Tuning a nanobody against acetyltransferase YpeA

Target, acetyltransferase YpeA: MKIRPFETRDTDEVIMLWEACALTRPWNNPALDIQRKSALDDDLFLVGEKDGMIAGTVMAGYEGHRGWINYLAVAPSARHCGLGKQLMINVEARLLELGCPKINLQIRHGNDAVIAFYEAIGFSTDACVSMGKRLIPDA

Starting nanobody, numbered sequentially along the chain: DVQLQESGGGLVQAGGSLRLSCAASGSISSLDYMGWWRQAPGKEREFVARISSDGRAKLADSVKGRFTISIDSAENTLALQMNRLKPEDTAVYYCFAILNRLYWGQGTQVTVSS

Modelled complex:
Amino acid sequence: MKIRPFETRDTDEVIMLWEACALTRPWNNPALDIQRKSALDDDLFLVGEKDGMIAGTVMAGYEGHRGWINYLAVAPSARHCGLGKQLMINVEARLLELGCPKINLQIRHGNDAVIAFYEAIGFSTDACVSMGKRLIPDA
Amino acid sequence: DVQLQESGGGLVQAGGSLRLSCAASGSISSLDYMGWWRQAPGKEREFVARISSDGRAKLADSVKGRFTISIDSAENTLALQMNRLKPEDTAVYYCFAILNRLYWGQGTQVTVSS
Repeated sequence: MKIRPFETRDTDEVIMLWEACALTRPWNNPALDIQRKSALDDDLFLVGEKDGMIAGTVMAGYEGHRGWINYLAVAPSARHCGLGKQLMINVEARLLELGCPKINLQIRHGNDAVIAFYEAIGFSTDACVSMGKRLIPDA
Repeated sequence: DVQLQESGGGLVQAGGSLRLSCAASGSISSLDYMGWWRQAPGKEREFVARISSDGRAKLADSVKGRFTISIDSAENTLALQMNRLKPEDTAVYYCFAILNRLYWGQGTQVTVSS
């Protein structure tokens, strides 16, 4: 299992993985998300390879106050190999290089399995409300 | 399980140079990330330089232009060339690596006298 930065050649496999993990939505275009992230050139979009195939992803950002995690994905066939933790260790190290003091993320209501995963690697629930506003429609 | 051992630290006059090395027990080419962090007395550890598995290097702004990070695959070592050293570079320098988890070396002391 090897963790490395995303490369353009990975695009189709990554989108297929996100679809298989139910991370895509009709109102978000994953190809546009990849294009926008790649334009930042910030070394915070990582993939995990197993046997020459993309088996996981993590997309992170640092806005100068908090780090953010999106698109953490692990292929069903690669679960129980610790790939999610390995992806997080790698991206956390890169956020630490930037001086990032804390990482935030969002979890859909009722997703107890994902909550348990993040708690096991040191995350805690914050007492706050999550709010969003759409600026650009993708679809 | 990866073990890391630093060498090359010591006492040097300001303006001088040192070369640190980090030997790894496993193949260095299989690691996701290797780098150097340092800790001055009474301060938090801080990032110095890293090189990722794709060969790209990154250096902290405080050492850019003075330090160079490299891998010697034949020797299976990570190196940090430190030039034009300043007293504020005085610290314990730690080799750091990621594979299946985080690995730290024991640290090597670098002291820069004015």

All structures and binding changes here are computed rather than measured, reflecting how a structure prediction model rates each variant's interface.

1. L102V scores far below the starting design. In the binder's CDR3, Leu102 rests against Ile89 on a target helix, whereas the valine variant cannot be placed reliably on the target. Valine is shorter and branches close to the backbone, so it may fail to reach this hydrophobic surface. The starting design remains the current lead.

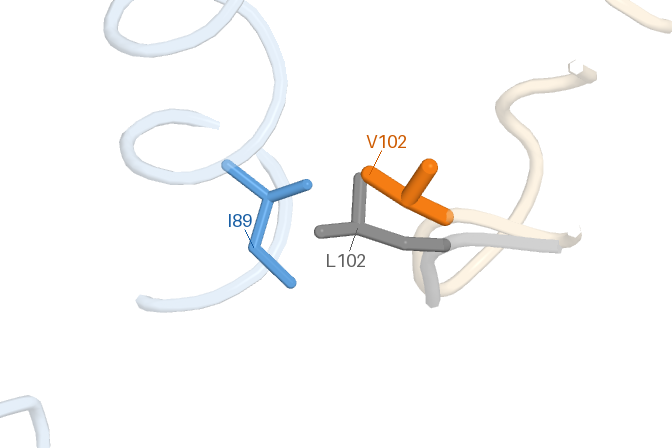
L102V overlaid on the earlier pose beside target Ile89, with the old side chain gray, the new one orange and the target blue. The close-ups each come from a single predicted structure, whose polar contacts are dashed; some don't hold up in repeat predictions, and the text doesn't count them.

2. R101S leaves predicted binding essentially unchanged and is not kept. Arginine and serine at this CDR3 position both only graze target Ile89, which suggests that neither length nor charge matters much here.

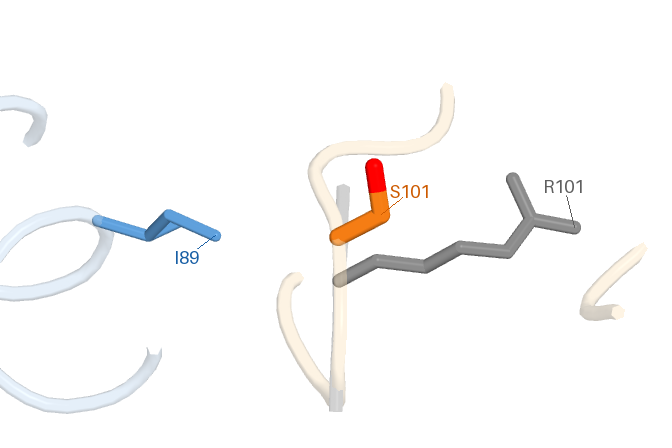
R101S beside target Ile89.

3. Y33H is predicted to destabilize the complex and is set aside. Tyr33 in the binder's CDR1 lies against target Glu97 and hydrogen-bonds to it, while histidine leaves the binding mode uncertain. The smaller, more polar ring may suit this spot poorly, though that does not establish a need for the tyrosine's hydrogen bond.

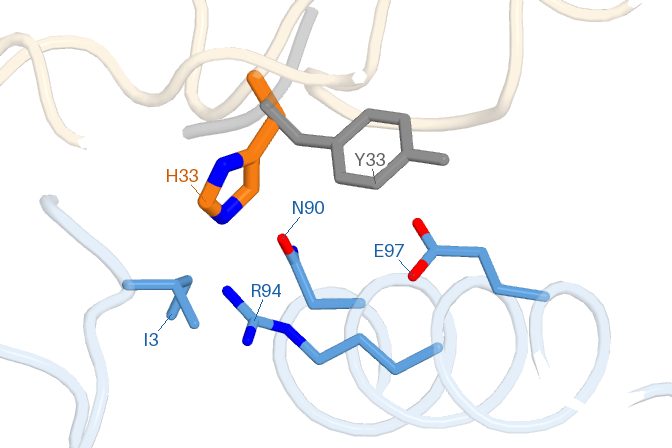
Y33H with target Ile3, Asn90, Arg94 and Glu97.

4. With S53E+R56Y+K58R, predicted binding is greatly reduced. In the current lead's CDR2, Ser53 brushes target Lys2 and Ile3, and Arg56 and Lys58 form salt bridges to target Asp43 and Glu97, respectively. The variant has no dependable placement and is dropped. Adding an acid and removing a base plausibly mismatches these acidic partners, but no one mutation can be blamed.

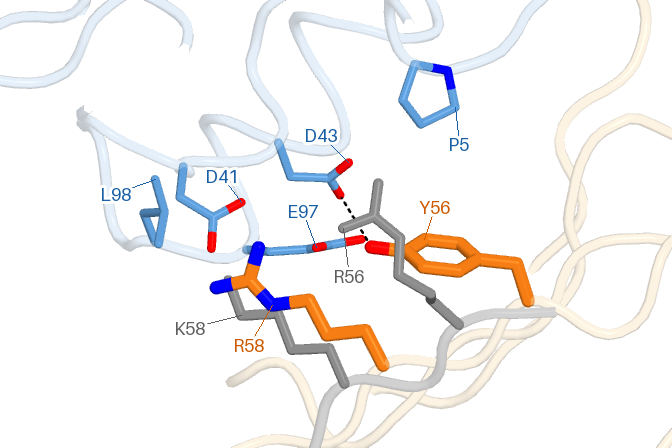
K58R and R56Y with target Pro5, Asp41, Asp43, Glu97 and Leu98.

5. Y33I+R50K+D54L is predicted to be highly damaging, and the current lead stands. Binder Arg50 in CDR2 bridges target Asp43 and Glu97, while Tyr33 also meets Glu97 and Asp54 touches target Pro5. The new contacts are uncertain. Lysine keeps the charge but may span two acids less well than arginine's broad guanidinium group, an effect inseparable here from the other mutations.

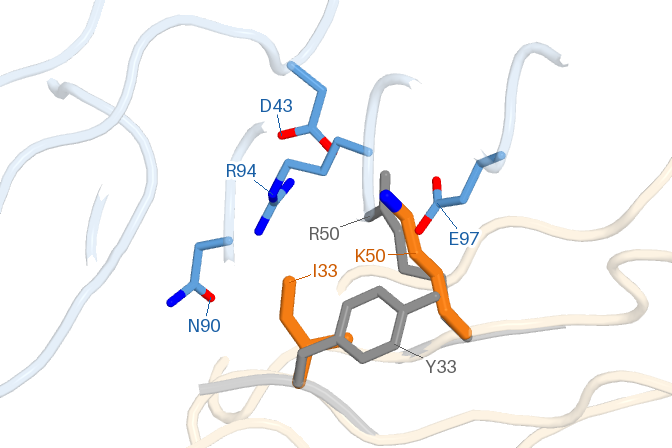
R50K and Y33I overlaid on the earlier pose, with target Asp43, Asn90, Arg94 and Glu97.

6. D32T scores far below the current lead and is discarded. Binder Asp32 in CDR1 nestles against target Ile3 and Asn90, hydrogen-bonding to the Ile3 backbone and to Gln86 and Asn90. It thus links a target strand and helix. Threonine yields no convincing complex, perhaps because a hydroxyl cannot reproduce the carboxylate's bonding pattern.

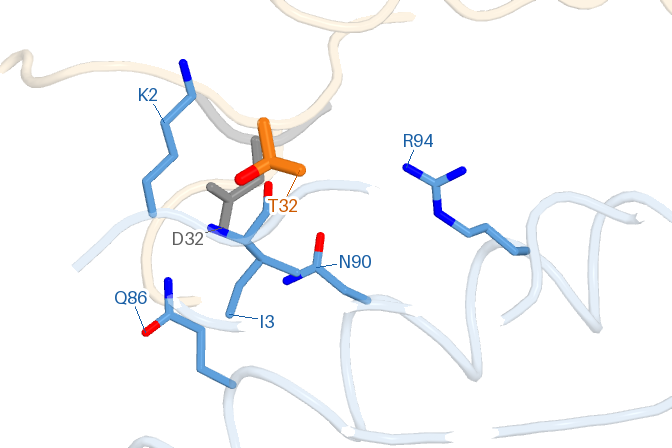
D32T overlaid on the earlier pose, with target Ile3, Gln86 and Asn90.

7. R56N is predicted to destabilize the complex severely and is not kept. Binder Arg56 pairs with Asp43 in a target loop, and with asparagine the nanobody's position becomes unclear. The short, neutral amide gives up both reach and charge, and either loss could matter.

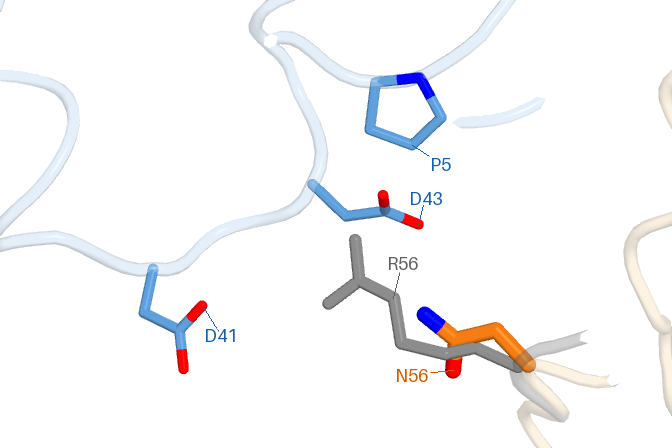
R56N overlaid on the earlier pose, with target Pro5, Asp41 and Asp43.

8. L102M scores far above the starting design and becomes the current lead. Binder Met102 retains the contact with target Ile89 and adds Ala93, one helical turn along. Its long, flexible side chain seems to follow this surface better than branched leucine or valine. Elsewhere, binder Ser53, Arg56 and Phe96 gain packing against target Lys2, Pro5 and Ala93, respectively.

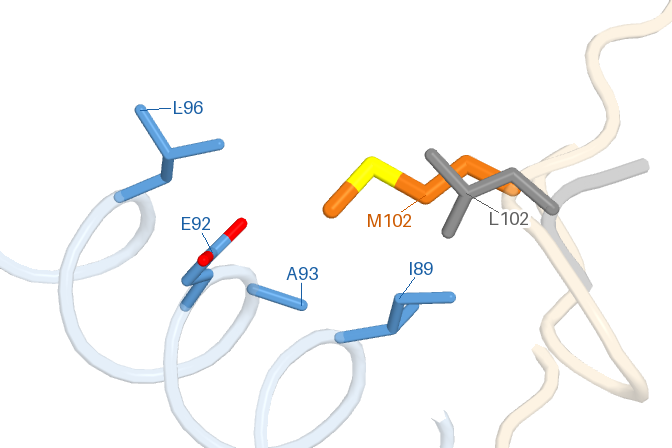
L102M with target Ile89, Glu92, Ala93 and Leu96.

9. R50S+S52W+R56F sharply reduces predicted binding and is dropped. The binder gives up Arg50, with its salt bridges to target Asp43 and Glu97, and Arg56, which now leans on target Pro5. A bulky tryptophan also replaces Ser52, which skims target Arg94. No reliable arrangement emerges, and lost charge and crowding are both plausible causes.

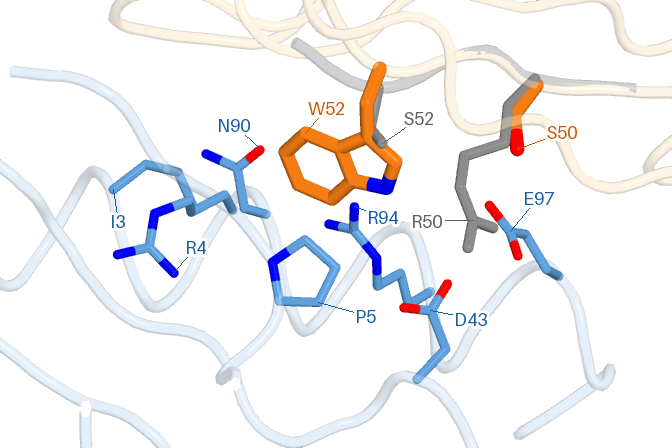
R50S and S52W overlaid on the earlier pose, with target Pro5, Asp43, Arg94 and Glu97.

10. D32L+S53M+N100S is predicted to be very damaging, so the current lead stays. Binder Asp32 hydrogen-bonds to target Gln86 and Asn90, and Ser53 to the target's Ile3 backbone, while Asn100 in CDR3 hardly meets the helix. The variant cannot be positioned with confidence. Leucine and methionine side chains cannot replace those bonds, which probably contributes.

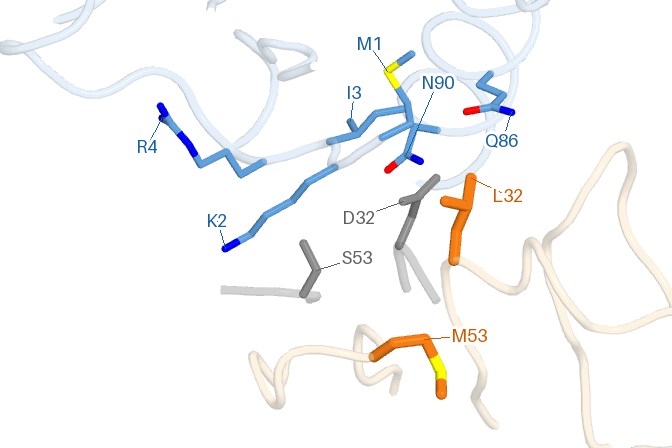
D32L and S53M with target Lys2, Ile3, Gln86 and Asn90.

11. Y33H+R50W+D54Q scores far below the current lead and is set aside. Replacing binder Asp54 could ease repulsion from target Glu7, but tryptophan cannot make Arg50's salt bridges, and Y33H is already unfavorable alone in the starting design. With no settled pose, disruption around target Glu97 is only an inference.

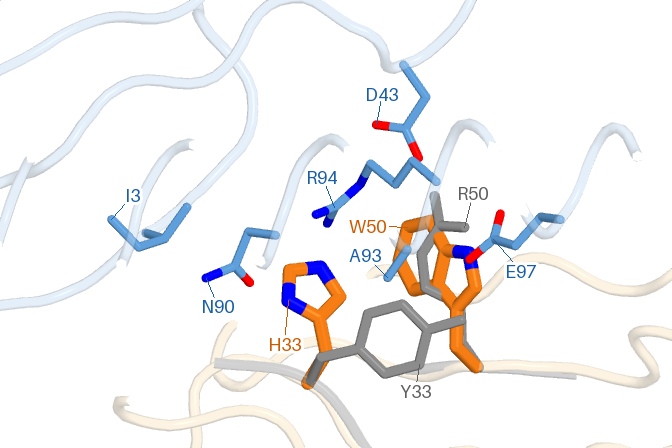
R50W and Y33H overlaid on the earlier pose, with target Asp43, Ala93, Arg94 and Glu97.

12. S30D+A57I+I98V is predicted to stabilize the complex, and all three mutations are carried forward. Binder positions 30 and 57 make no lasting target contact before or after, and Val98 in CDR3 touches target Ile89 and Asn90 as isoleucine does. Elsewhere, binder Arg56 gains a salt bridge to target Glu7 and Met102 reaches target Glu92 and Leu96, while Ser53 loses its packing against target Lys2. A subtle resettling may be responsible, since the mutated residues' own contacts do not explain the gain.

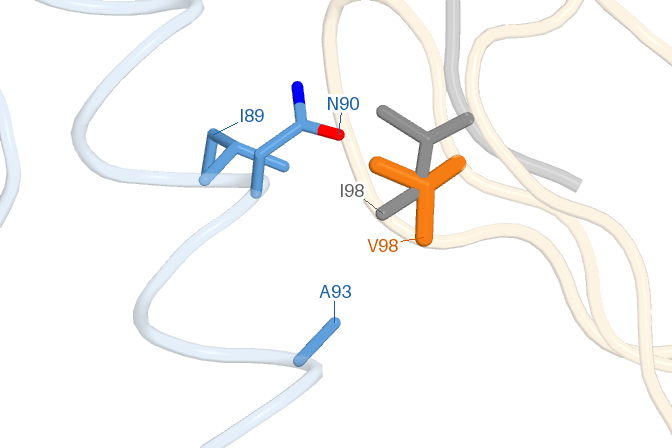
I98V with target Ile89, Asn90 and Ala93.

13. For D32K, predicted binding is greatly reduced, and the mutation is discarded. Lysine reverses the charge and lengthens the binder side chain that hydrogen-bonds to target Gln86 and Asn90. No trustworthy placement results, consistent with a site that prefers a compact carboxylate.

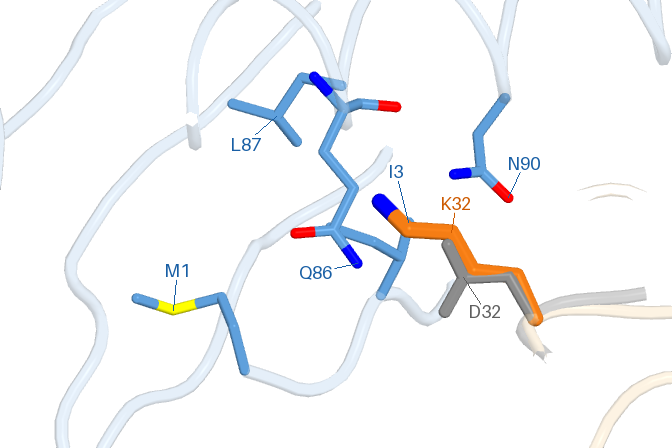
D32K overlaid on the earlier pose, with target Ile3, Gln86 and Asn90.

14. Y33S+F96V+R101S is predicted to be advantageous and becomes the current lead. Binder Tyr33 touches target Ala93 and Glu97, and Phe96 touches Ala93, but neither smaller replacement keeps a steady contact. Position 101 still only grazes target Ile89. Binder Val98 and Met102 also lose contact with target Ile89 and Glu92, respectively. These losses do not explain the improvement. Removing two aromatic rings may let the surfaces settle more comfortably, and the tyrosine's hydrogen bond is evidently dispensable in this setting.

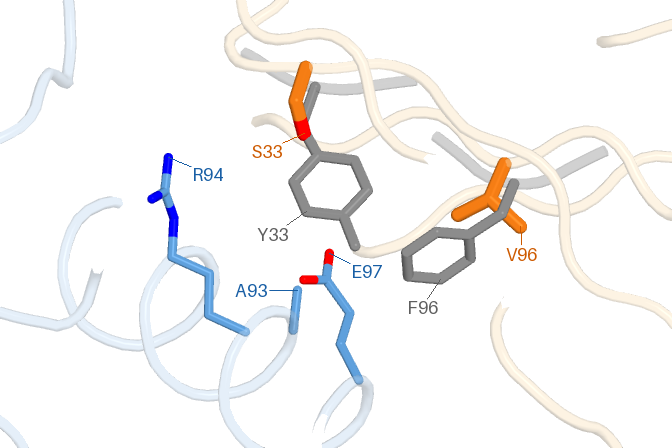
Y33S and F96V with target Ala93, Arg94 and Glu97.

15. D30S is predicted to be tolerated, scoring about level with the current lead, which keeps Asp30. This CDR1 aspartate makes only glancing contact with target Lys2, and serine has no steady partner, so the position appears peripheral.

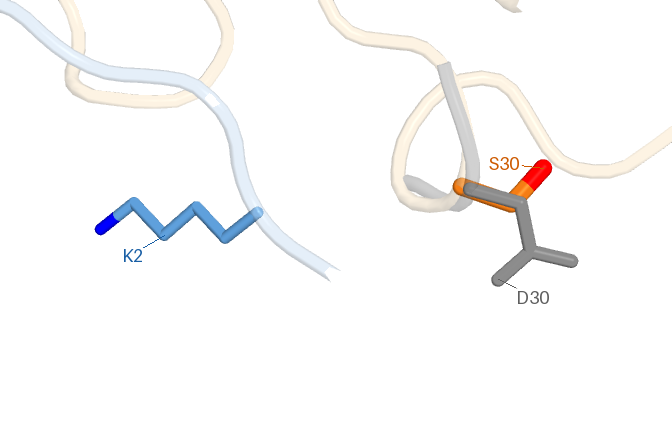
D30S beside target Lys2.

16. L31I+D32E+L99Q scores below the current lead and is not adopted. Binder Glu32 still lies against target Ile3 and Asn90, but trades the hydrogen bonds to Gln86 and Asn90 for a salt bridge to target Arg94. Binder Gln99 gains a backbone hydrogen bond with Asn90, and position 31 loses its faint contact with target Lys2. Elsewhere, binder Ser29 loses its bond to Lys2, Met102 leaves target Leu96, and Asp54 approaches the like-charged target Glu7. The longer acid may shift the interface at a net cost, although its effect is not isolated.

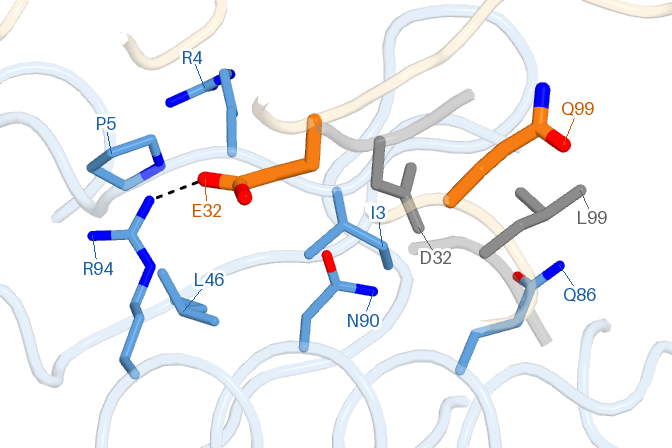
D32E and L99Q with target Ile3, Gln86, Asn90 and Arg94.

17. D32R+D54G+V98I is predicted to destabilize the complex strongly and is dropped. In the current lead, Asp32 bonds to target Gln86 and Asn90, Asp54 skims target Arg4 and Pro5, and Val98 rests on Asn90. The variant's contacts cannot be assigned reliably. By analogy with D32K, the long, positive side chain at position 32 is the likeliest cause.

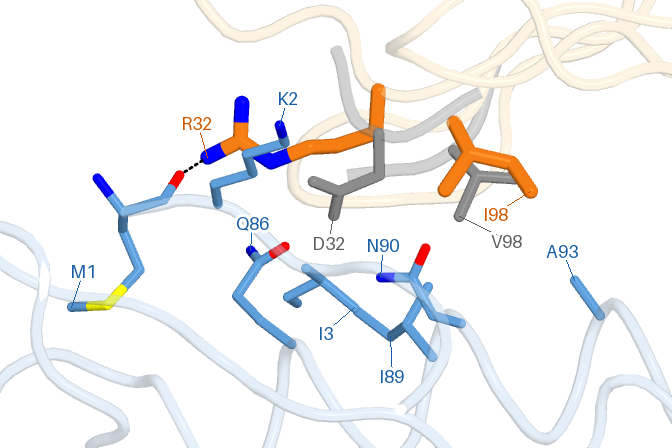
D32R and V98I with target Ile3, Gln86, Ile89, Asn90 and Ala93.

The best design overall is variant 14, which carries S30D+Y33S+A57I+F96V+I98V+R101S+L102M. It scores far above the start, and its interface is predicted with confidence.

Final sequence: DVQLQESGGGLVQAGGSLRLSCAASGSISDLDSMGWWRQAPGKEREFVARISSDGRIKLADSVKGRFTISIDSAENTLALQMNRLKPEDTAVYYCVAVLNSMYWGQGTQVTVSS

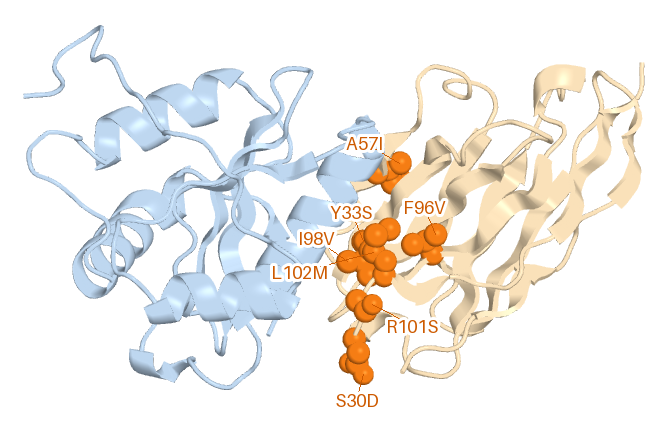
The whole final complex, with the target pale blue, the binder pale orange and side chains that differ from the start as orange spheres.

Against YpeA, the predictions favor aspartate at binder position 32, where it sits against target Ile3 and hydrogen-bonds to Gln86 and Asn90. They also favor a basic CDR2, with Arg50 bridging target Asp43 and Glu97, Lys58 pairing with Glu97, and Arg56 lying against target Pro5, although only Arg56 is tested alone. At position 102, flexible, hydrophobic methionine gives the clearest predicted gain and ends up covering target Ala93 and Leu96. Framework Trp37 and Phe47, never varied, add packing around target Leu96 and Glu97.

Smaller side chains at binder positions 33, 96 and 98 are favored within the combinations tried, while positions 30 and 101 appear permissive. The predictions argue against replacing Asp32, stripping the arginines from CDR2, placing histidine at position 33 or shortening position 102 to valine.